# Side-chain swaps in a minibinder against RraB

The target is the ribonuclease E inhibitor RraB from Alphaproteobacteria.

Target sequence: MKSLLRNIHARIVDQFFKPSNAQMLSSAADQGVDLSEPIPFTFYISFRNSDDADGVAAMLESKGYKITRETEEEDPYPYEVEAETKILGNENEVTQQEDFFRTLVSKFPARYDDYSITYSDEEAVFY

Starting binder: MNLLKDPYGLSYLKGGRLGRKIMDHLREIVKRPPTEEEKKKYYEVRKEIVKFVVKEVKKGKSRKEILKGVKKYLEEIKKIFQ

Predicted starting complex, target first:
């Protein structure tokens, strides 16, 4: 009963507050981002075990991702891997990357933690 | 910077952890579909969070300092869904 109730609440939040990939890309375009060029995305994954995070981070690095490690000790999955790559800004490319990470984390005690669109200070920040 | 055209604010935030923190907070406090007024208030607070984060990044503040400063906005969000 409690897990069903938490699933219902999470689905409510996702339905009403979580932006879709189309909305994320539309927002970037409205801000002047050129979606016809590869732009930097950071994908977030979190692991229960640091050895798993180390191995996955090394594999992702060998595939060309820029990796940053963080630890959030209060989280059930404390060992974070932040993986940055450049992707063309269309829904198919973003969804394919998300599916890659979802499949990857399914092999471990791990969680996919969504993405952000990242900019260099010189390109992304319109102060 | 055209923050008014990015209602989700997540497209440009370095570090990316902020969106997760906000969504986890919502998952703890939202128990039913929100009203249109509650959604509007939430997005207004979210815009203020983005403005705060952009300003603090420009000042050179660390990720930890910025996330601490977000706490007051999380309290504002909680009041929306009382």
């Amino acid at each position: 009963m409690k897990s069903l109730l938490r699933n219902i609440h999470a689905r409510i939040v996702d339905q009403f507050f979580k932006p879709s990939n189309a909305q994320m890309l539309s927002s970037a375009a409205d801000q002047g981002v050129d979606l016809s060029e590869p732009i930097p995305f950071t994908f977030y994954i979190s692991f229960r075990n640091s050895d798993d995070a180390d191995g996955v981070a090394a594999m992702l690095e060998s595939k060309g991702y820029k990796i940053t490690r963080e630890t959030e000790e209060e989280d059930p999955y404390p060992y974070e891997v932040e993986a940055e790559t450049k992707i063309l800004g269309n829904e198919n490319e973003v969804t394919q990357q998300e599916d890659f990470f979802r499949t990857l984390v399914s092999k471990f005690p791990a969680r996919y933690d969504d993405y952000s669109i990242t900019y260099s200070d010189e390109e992304a920040v319109f102060y | 910077m055209n923050l008014l055209k990015d209602p989700y604010g997540l497209s440009y935030l370095k570090g990316g952890r902020l969106g997760r923190k906000i969504m986890d907070h919502l998952r703890e406090i939202v128990k039913r579909p929100p009203t249109e007024e509650e959604k509007k208030k939430y997005y207004e607070v979210r815009k203020e969070i983005v403005k705060f984060v952009v300003k603090e990044v420009k000042k050179g503040k660390s990720r930890k300092e910025i996330l601490k400063g977000v706490k007051k906005y999380l309290e504002e969000i909680k009041k929306i869904f009382q």

All structures here are computed rather than measured, so every effect on binding is a prediction.

(1) The first design, p.Met23Gln, replaces a methionine in the binder's second helix that rests against target Phe17 and Lys18. Its rank is essentially unchanged, and the starting binder remains the current lead. Glutamine touches target Val13 and hydrogen-bonds to Asp14, perhaps offsetting the lost contacts.

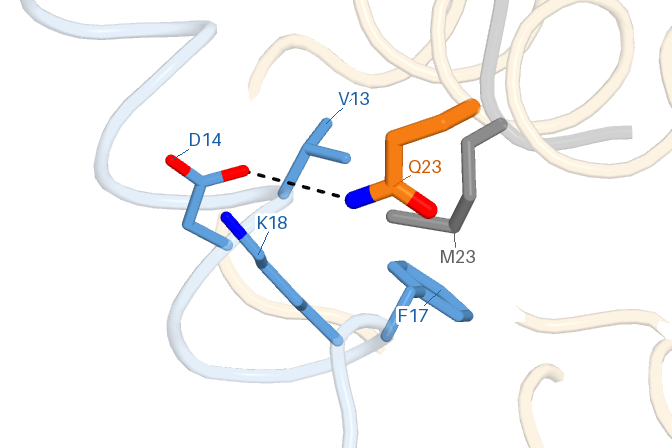
Swap p.Met23Gln beside target Val13, Asp14, Phe17 and Lys18, with the old side chain gray, the new orange and target residues blue. Each close-up shows one of several predicted models, with close polar atoms joined by dashes; the text goes by what most predictions agree on, which may be fewer bonds.

(2) In the same helix, p.Leu26Ala shortens a leucine lying against target Val13 and Phe17. Computed binding goes down. Alanine only grazes Val13 and misses Phe17, probably leaving this hydrophobic patch underfilled.

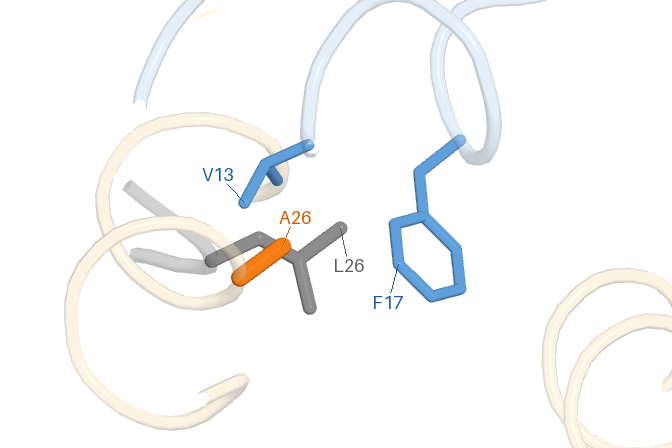
Swap p.Leu26Ala with target Val13 and Phe17.

(3) The pair p.Asn2His/p.Lys58Tyr alters loop and third-helix residues that lack lasting target contacts. Predicted affinity holds level. His2 brushes target Glu123 and Tyr58 finds no partner, so both seem peripheral.

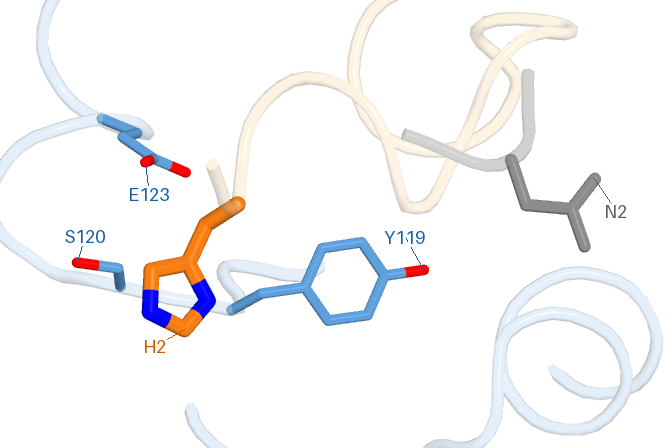
Swap p.Asn2His near target Tyr119, Ser120 and Glu123, with the old binder superimposed.

(4) Next comes p.Tyr12Phe/p.Arg32Phe/p.Pro33Glu. First-helix Tyr12 contacts target Gln31, while loop residues Arg32 and Pro33 respectively skim target Ile12 and lean on Phe16. The design ranks alongside the current lead. The binder repositions, with Phe12 meeting target Phe126, Phe32 unengaged and Glu33 still against Phe16. Gains and losses may cancel.

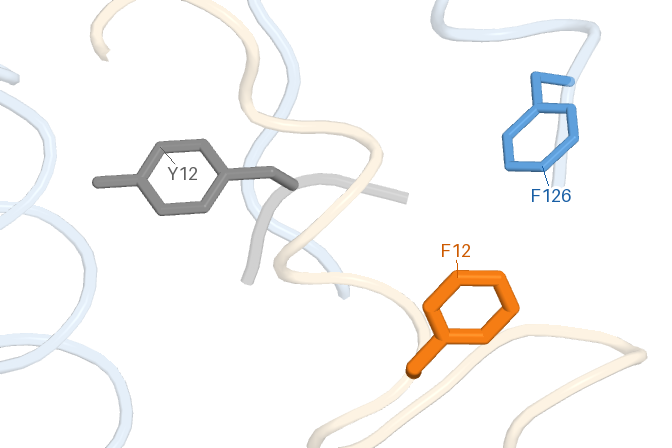
Swap p.Tyr12Phe with target Phe126, with the old binder superimposed.

(5) With p.Asp6Asn/p.Tyr12Lys, an unengaged loop aspartate changes together with the tyrosine beside target Gln31. This design is inferior by the score. Asn6 stays free, Lys12 scarcely reaches target Tyr44, and the displaced binder loses several second-helix contacts. Trading a ring for a charge may be responsible, though neither swap is isolated.

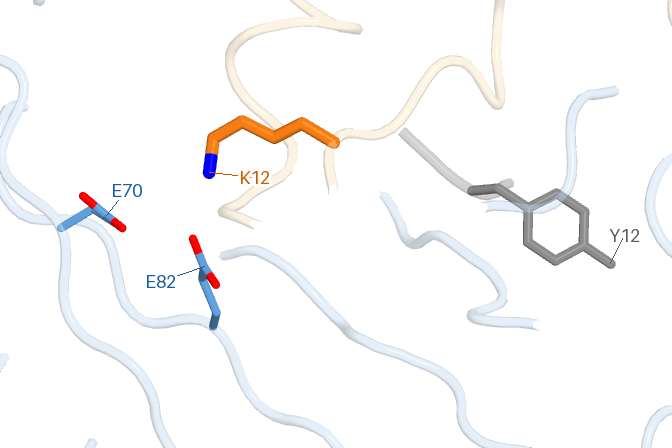
Swap p.Tyr12Lys near target Glu70 and Glu82, with the old binder superimposed.

(6) Both swaps in p.Arg20Asp/p.Met23Phe fall in the second helix. Arg20 forms a salt bridge with target Asp113 while lying against the like-charged Arg111, and Met23 touches target Phe17 and Lys18. The pair is predicted to impair binding. Phe23 keeps both partners, but Asp20 puts negative charge near Asp113, making repulsion the likelier cause.

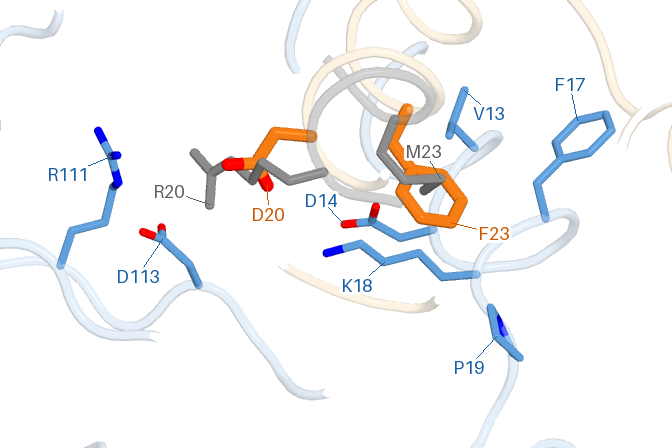
Swaps p.Arg20Asp/p.Met23Phe with target Val13, Asp14, Phe17, Lys18, Pro19, Arg111 and Asp113.

(7) The combination p.Tyr12Lys/p.Arg20Phe replaces the tyrosine at target Gln31 and the arginine paired with target Asp113. Predicted affinity is lower. In an altered placement, Lys12 meets target Ile117, and Phe20 meets Tyr44 and Asp114. These contacts may not repay the missing salt bridge, but either swap could be at fault.

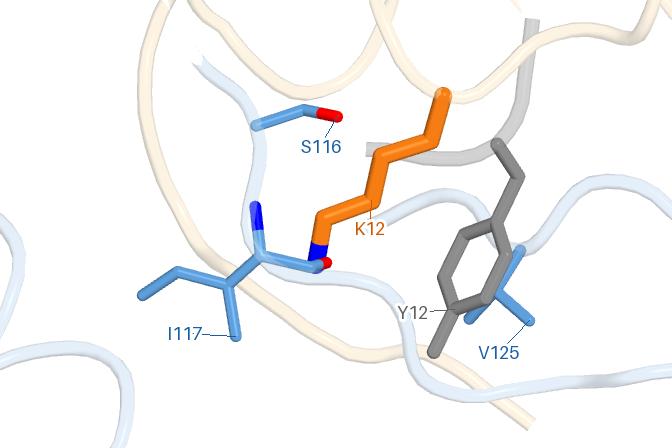
Swap p.Tyr12Lys near target Ser116, Ile117 and Val125, with the old binder superimposed.

(8) In p.Arg27Ile, the outgoing second-helix arginine touches target Ala10 and Val13 and bridges to Asp14. Computed binding goes up, and this design becomes the current lead. Isoleucine nestles against target Arg6, His9, Ala10 and Val13, while binder Asp24 gains a salt bridge to Arg6. Compact hydrophobic coverage of this target helix appears worth more than the original charge pair.

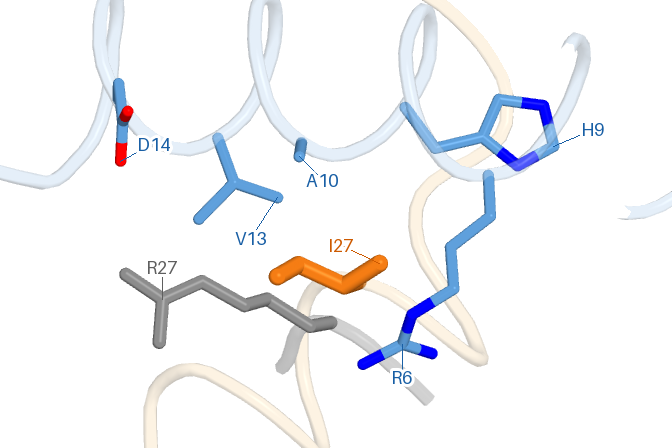
Swap p.Arg27Ile with target Arg6, His9, Ala10, Val13 and Asp14.

(9) The loop swap p.Tyr8Leu removes a ring with no persistent target partner. The ranking hardly moves. Leucine is equally unengaged, which probably explains the indifference, and Tyr8 stays.

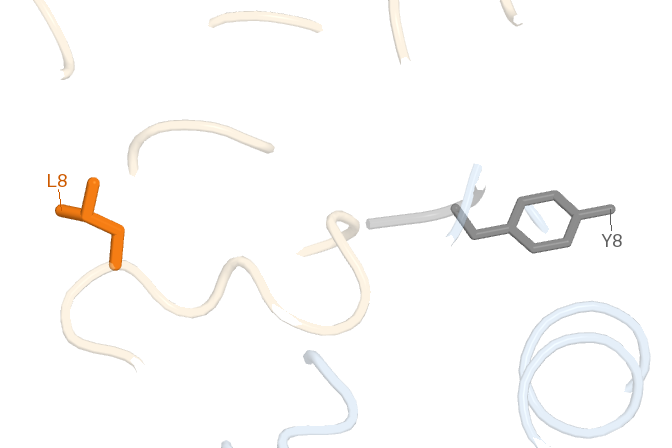
Swap p.Tyr8Leu, with the old binder superimposed and no target residue close enough to draw.

(10) In p.Leu26Gln/p.Pro33Trp, the leucine covers target Val13 and Phe17, and the proline sits against target Phe16. The design ranks far worse. Trp33 reaches target Ile12, Gln15 and Phe16, but Gln26 retains only Val13. A polar amide on the hydrophobic patch is a plausible cause, although tryptophan's bulk may contribute.

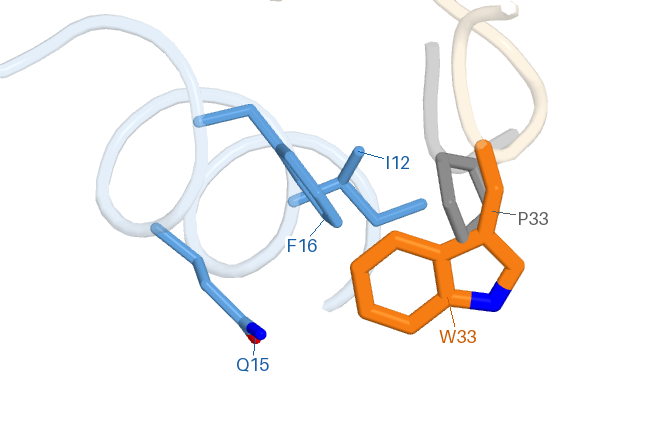
Swap p.Pro33Trp with target Ile12, Gln15 and Phe16.

(11) The swap p.Leu26Ile puts an isomer in place of the leucine over target Val13 and Phe17. Predicted affinity falls. Isoleucine holds Val13 but loses Phe17, and as the binder moves, its Gly15 loses a backbone hydrogen bond to target Ser116. Branching near the backbone seems to fit poorly despite similar hydrophobicity.

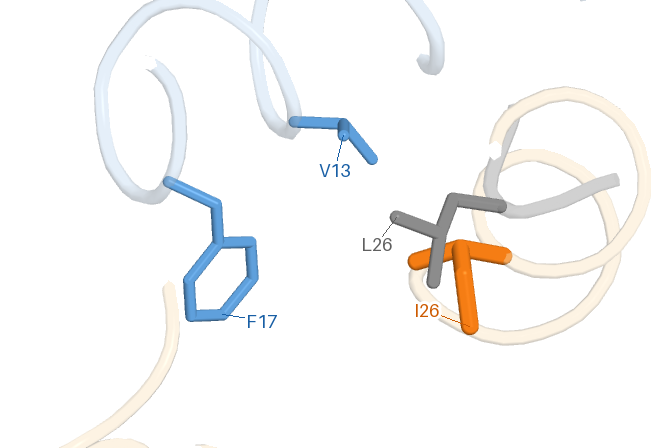
Swap p.Leu26Ile with target Val13 and Phe17.

(12) Three swaps arrive in p.Asp6Glu/p.Arg17Glu/p.Leu26Ala. Asp6 skims target Gln31 and Tyr119, and Leu26 covers target Val13 and Phe17. Second-helix Arg17 lies among target Glu72, Asp75 and Glu80, bridging to Asp75 and hydrogen-bonding nearby. Computed binding drops steeply, and no reliable placement emerges. Glutamate in that acidic cluster probably compounds the known cost of Ala26.

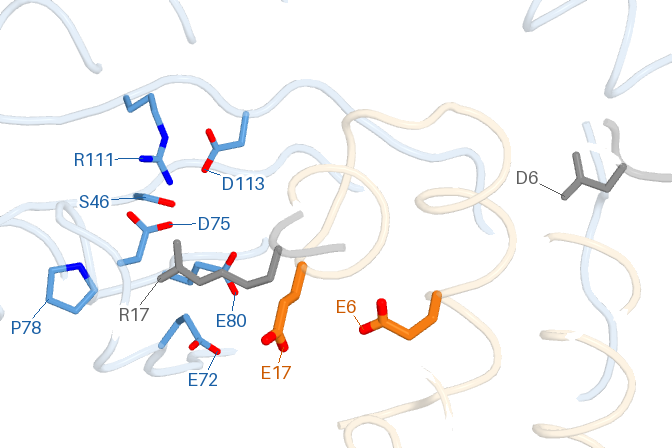
Swaps p.Asp6Glu/p.Arg17Glu with target Ser46, Glu72, Asp75, Pro78, Glu80, Arg111 and Asp113.

(13) The pair p.Asp6Leu/p.Leu26Met again changes the aspartate near target Gln31 and Tyr119 and the leucine on target Val13 and Phe17. It is superior by the score and becomes the current lead. The binder resettles, with Leu6 grazing target Thr118, Met26 keeping both partners and binder Val30 regaining target Val13. Flexible methionine may fit the patch more closely, but this design cannot apportion credit.

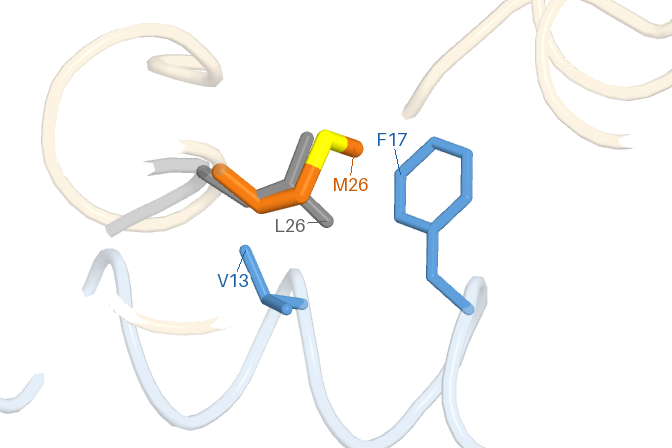
Swap p.Leu26Met with target Val13 and Phe17.

(14) In p.Met1Ile/p.Gly9Tyr/p.Arg17Phe, Met1 starts unengaged, first-helix Gly9 skims target Tyr44, and Arg17 occupies the acidic cluster. Predicted affinity is about the same. Ile1 remains free, Tyr9 brushes target Tyr127 and Phe17 of the binder touches only target Glu72. In the adjusted complex, binder Arg20 bridges to target Asp75 and Glu80, possibly standing in for the missing arginine.

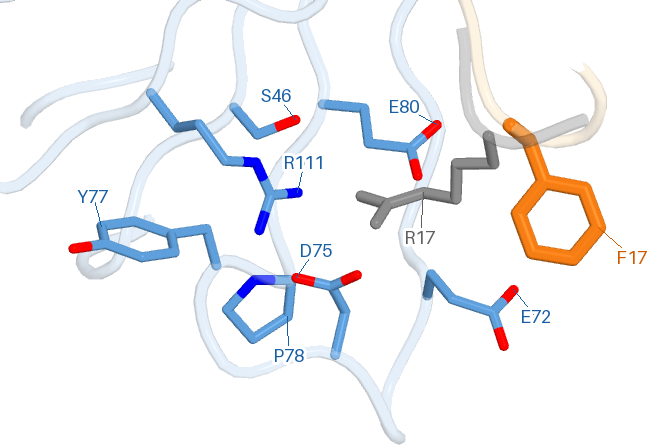
Swap p.Arg17Phe with target Ser46, Glu72, Asp75, Tyr77, Pro78, Glu80 and Arg111.

(15) The reversion p.Ile27Arg removes the isoleucine contacting target Arg6, His9, Ala10 and Val13. It ranks worse. Arginine restores the bridge to target Asp14, but approaches positive Lys18 and gives up Arg6, and the binder moves. This supports the inference that the site prefers compact hydrophobic contact.

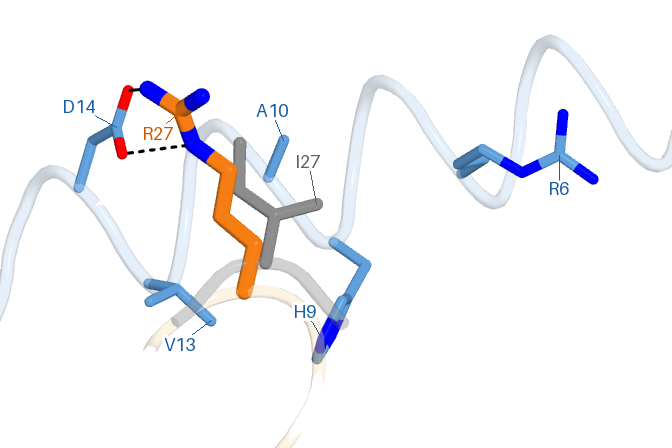
Swap p.Ile27Arg with target Arg6, His9, Ala10, Val13 and Asp14.

(16) The set p.Lys39His/p.Tyr43Met/p.Phe81His alters the third and fourth helices. Lys39 and Phe81 contact target Phe17, while Tyr43 lightly touches target Phe16 and Phe17. The swaps are predicted to improve binding, and all three enter the current lead. His39 rests on target Phe16 and hydrogen-bonds to its backbone, Met43 remains marginal, and His81 disengages. The reseated binder also brings Tyr8, Leu10 and Ser11 against target Tyr119, Gln23 and Ser116, respectively. Both the hydrogen bond and the reseating may help, and no swap is isolated.

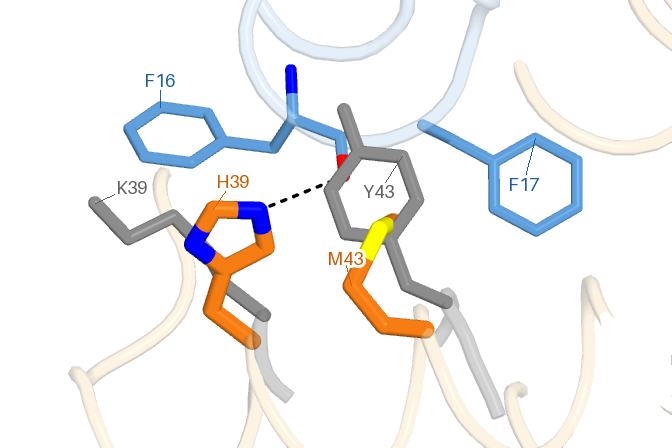
Swaps p.Lys39His/p.Tyr43Met with target Phe16 and Phe17, with the old binder superimposed.

(17) With p.Met26Leu, the residue on target Val13 and Phe17 returns to its starting identity. Computed binding goes down. Leucine touches both, but binder Val30 loses target Val13, and binder Tyr42 loses target Phe16 and Phe17. Methionine's advantage thus seems to lie in how it accommodates its neighbors.

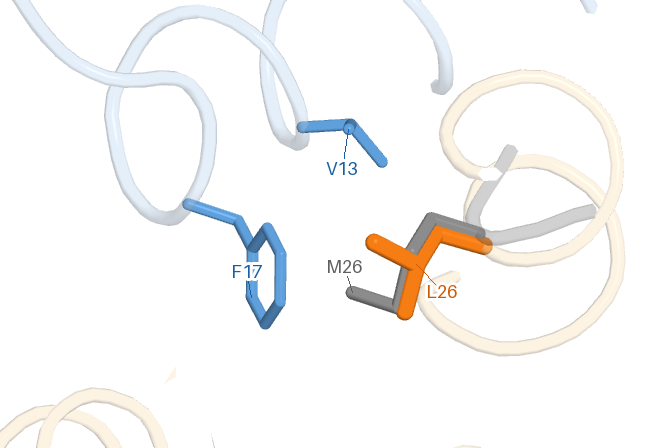
Swap p.Met26Leu with target Val13 and Phe17.

(18) The pair p.Met1Leu/p.Gly15Tyr changes the unengaged first residue and a loop glycine whose backbone hydrogen-bonds to that of target Tyr115. Predicted affinity is much lower. Neither new residue finds a lasting partner, the hydrogen bond disappears, and binder Tyr8 and Leu10 lose contacts as the complex rearranges. The loop probably needs glycine's small size or backbone freedom to lie along the target strand.

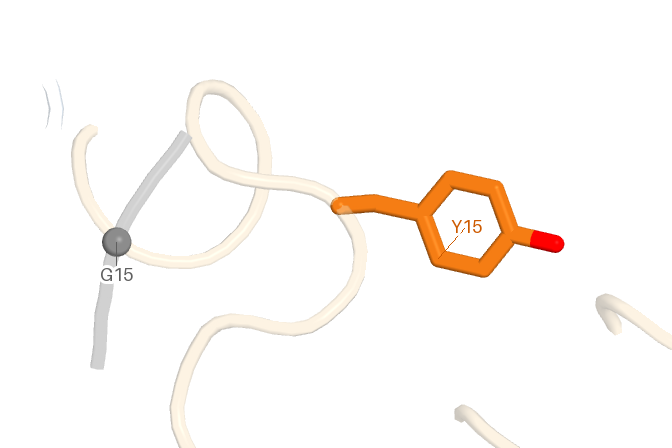
Swap p.Gly15Tyr, with the old binder superimposed and no target residue close enough to draw.

Design 16 is the best overall. It carries p.Asp6Leu/p.Leu26Met/p.Arg27Ile/p.Lys39His/p.Tyr43Met/p.Phe81His, ranks far better than the start and has a confidently predicted interface.

Final binder: MNLLKLPYGLSYLKGGRLGRKIMDHMIEIVKRPPTEEEHKKYMEVRKEIVKFVVKEVKKGKSRKEILKGVKKYLEEIKKIHQ

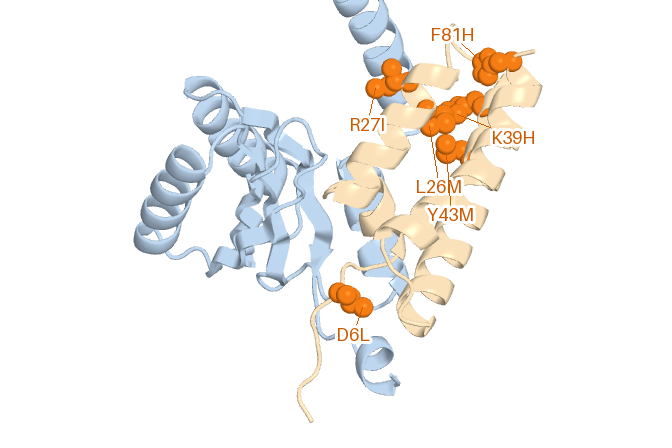
The final complex, with the target pale blue, the binder pale orange and side chains that differ from the start as orange spheres.

The predictions favor close hydrophobic coverage of the target helix from Arg6 to Phe17. Binder position 26 does best with methionine over target Val13 and Phe17, and position 27 prefers isoleucine to arginine. Binder Val30, Pro34, His39 and Tyr42 extend this coverage, with His39 adding a hydrogen bond.

Along target residues 113 to 117, the models favor backbone pairing through binder Tyr8, Gly15 and Gly16, with glycine retained at 15. Positive side chains suit the acidic surface nearby: binder Arg20 pairs with target Asp113, and binder Arg17, Lys21 and Arg63 with target Glu72, although Arg17 appears replaceable by a neutral ring in one combination.

Shortening position 26 or branching it near the backbone is disfavored. On evidence from combined swaps, so are glutamine at 26, negative charge at 17 or 20, lysine at 12 and bulk at 15.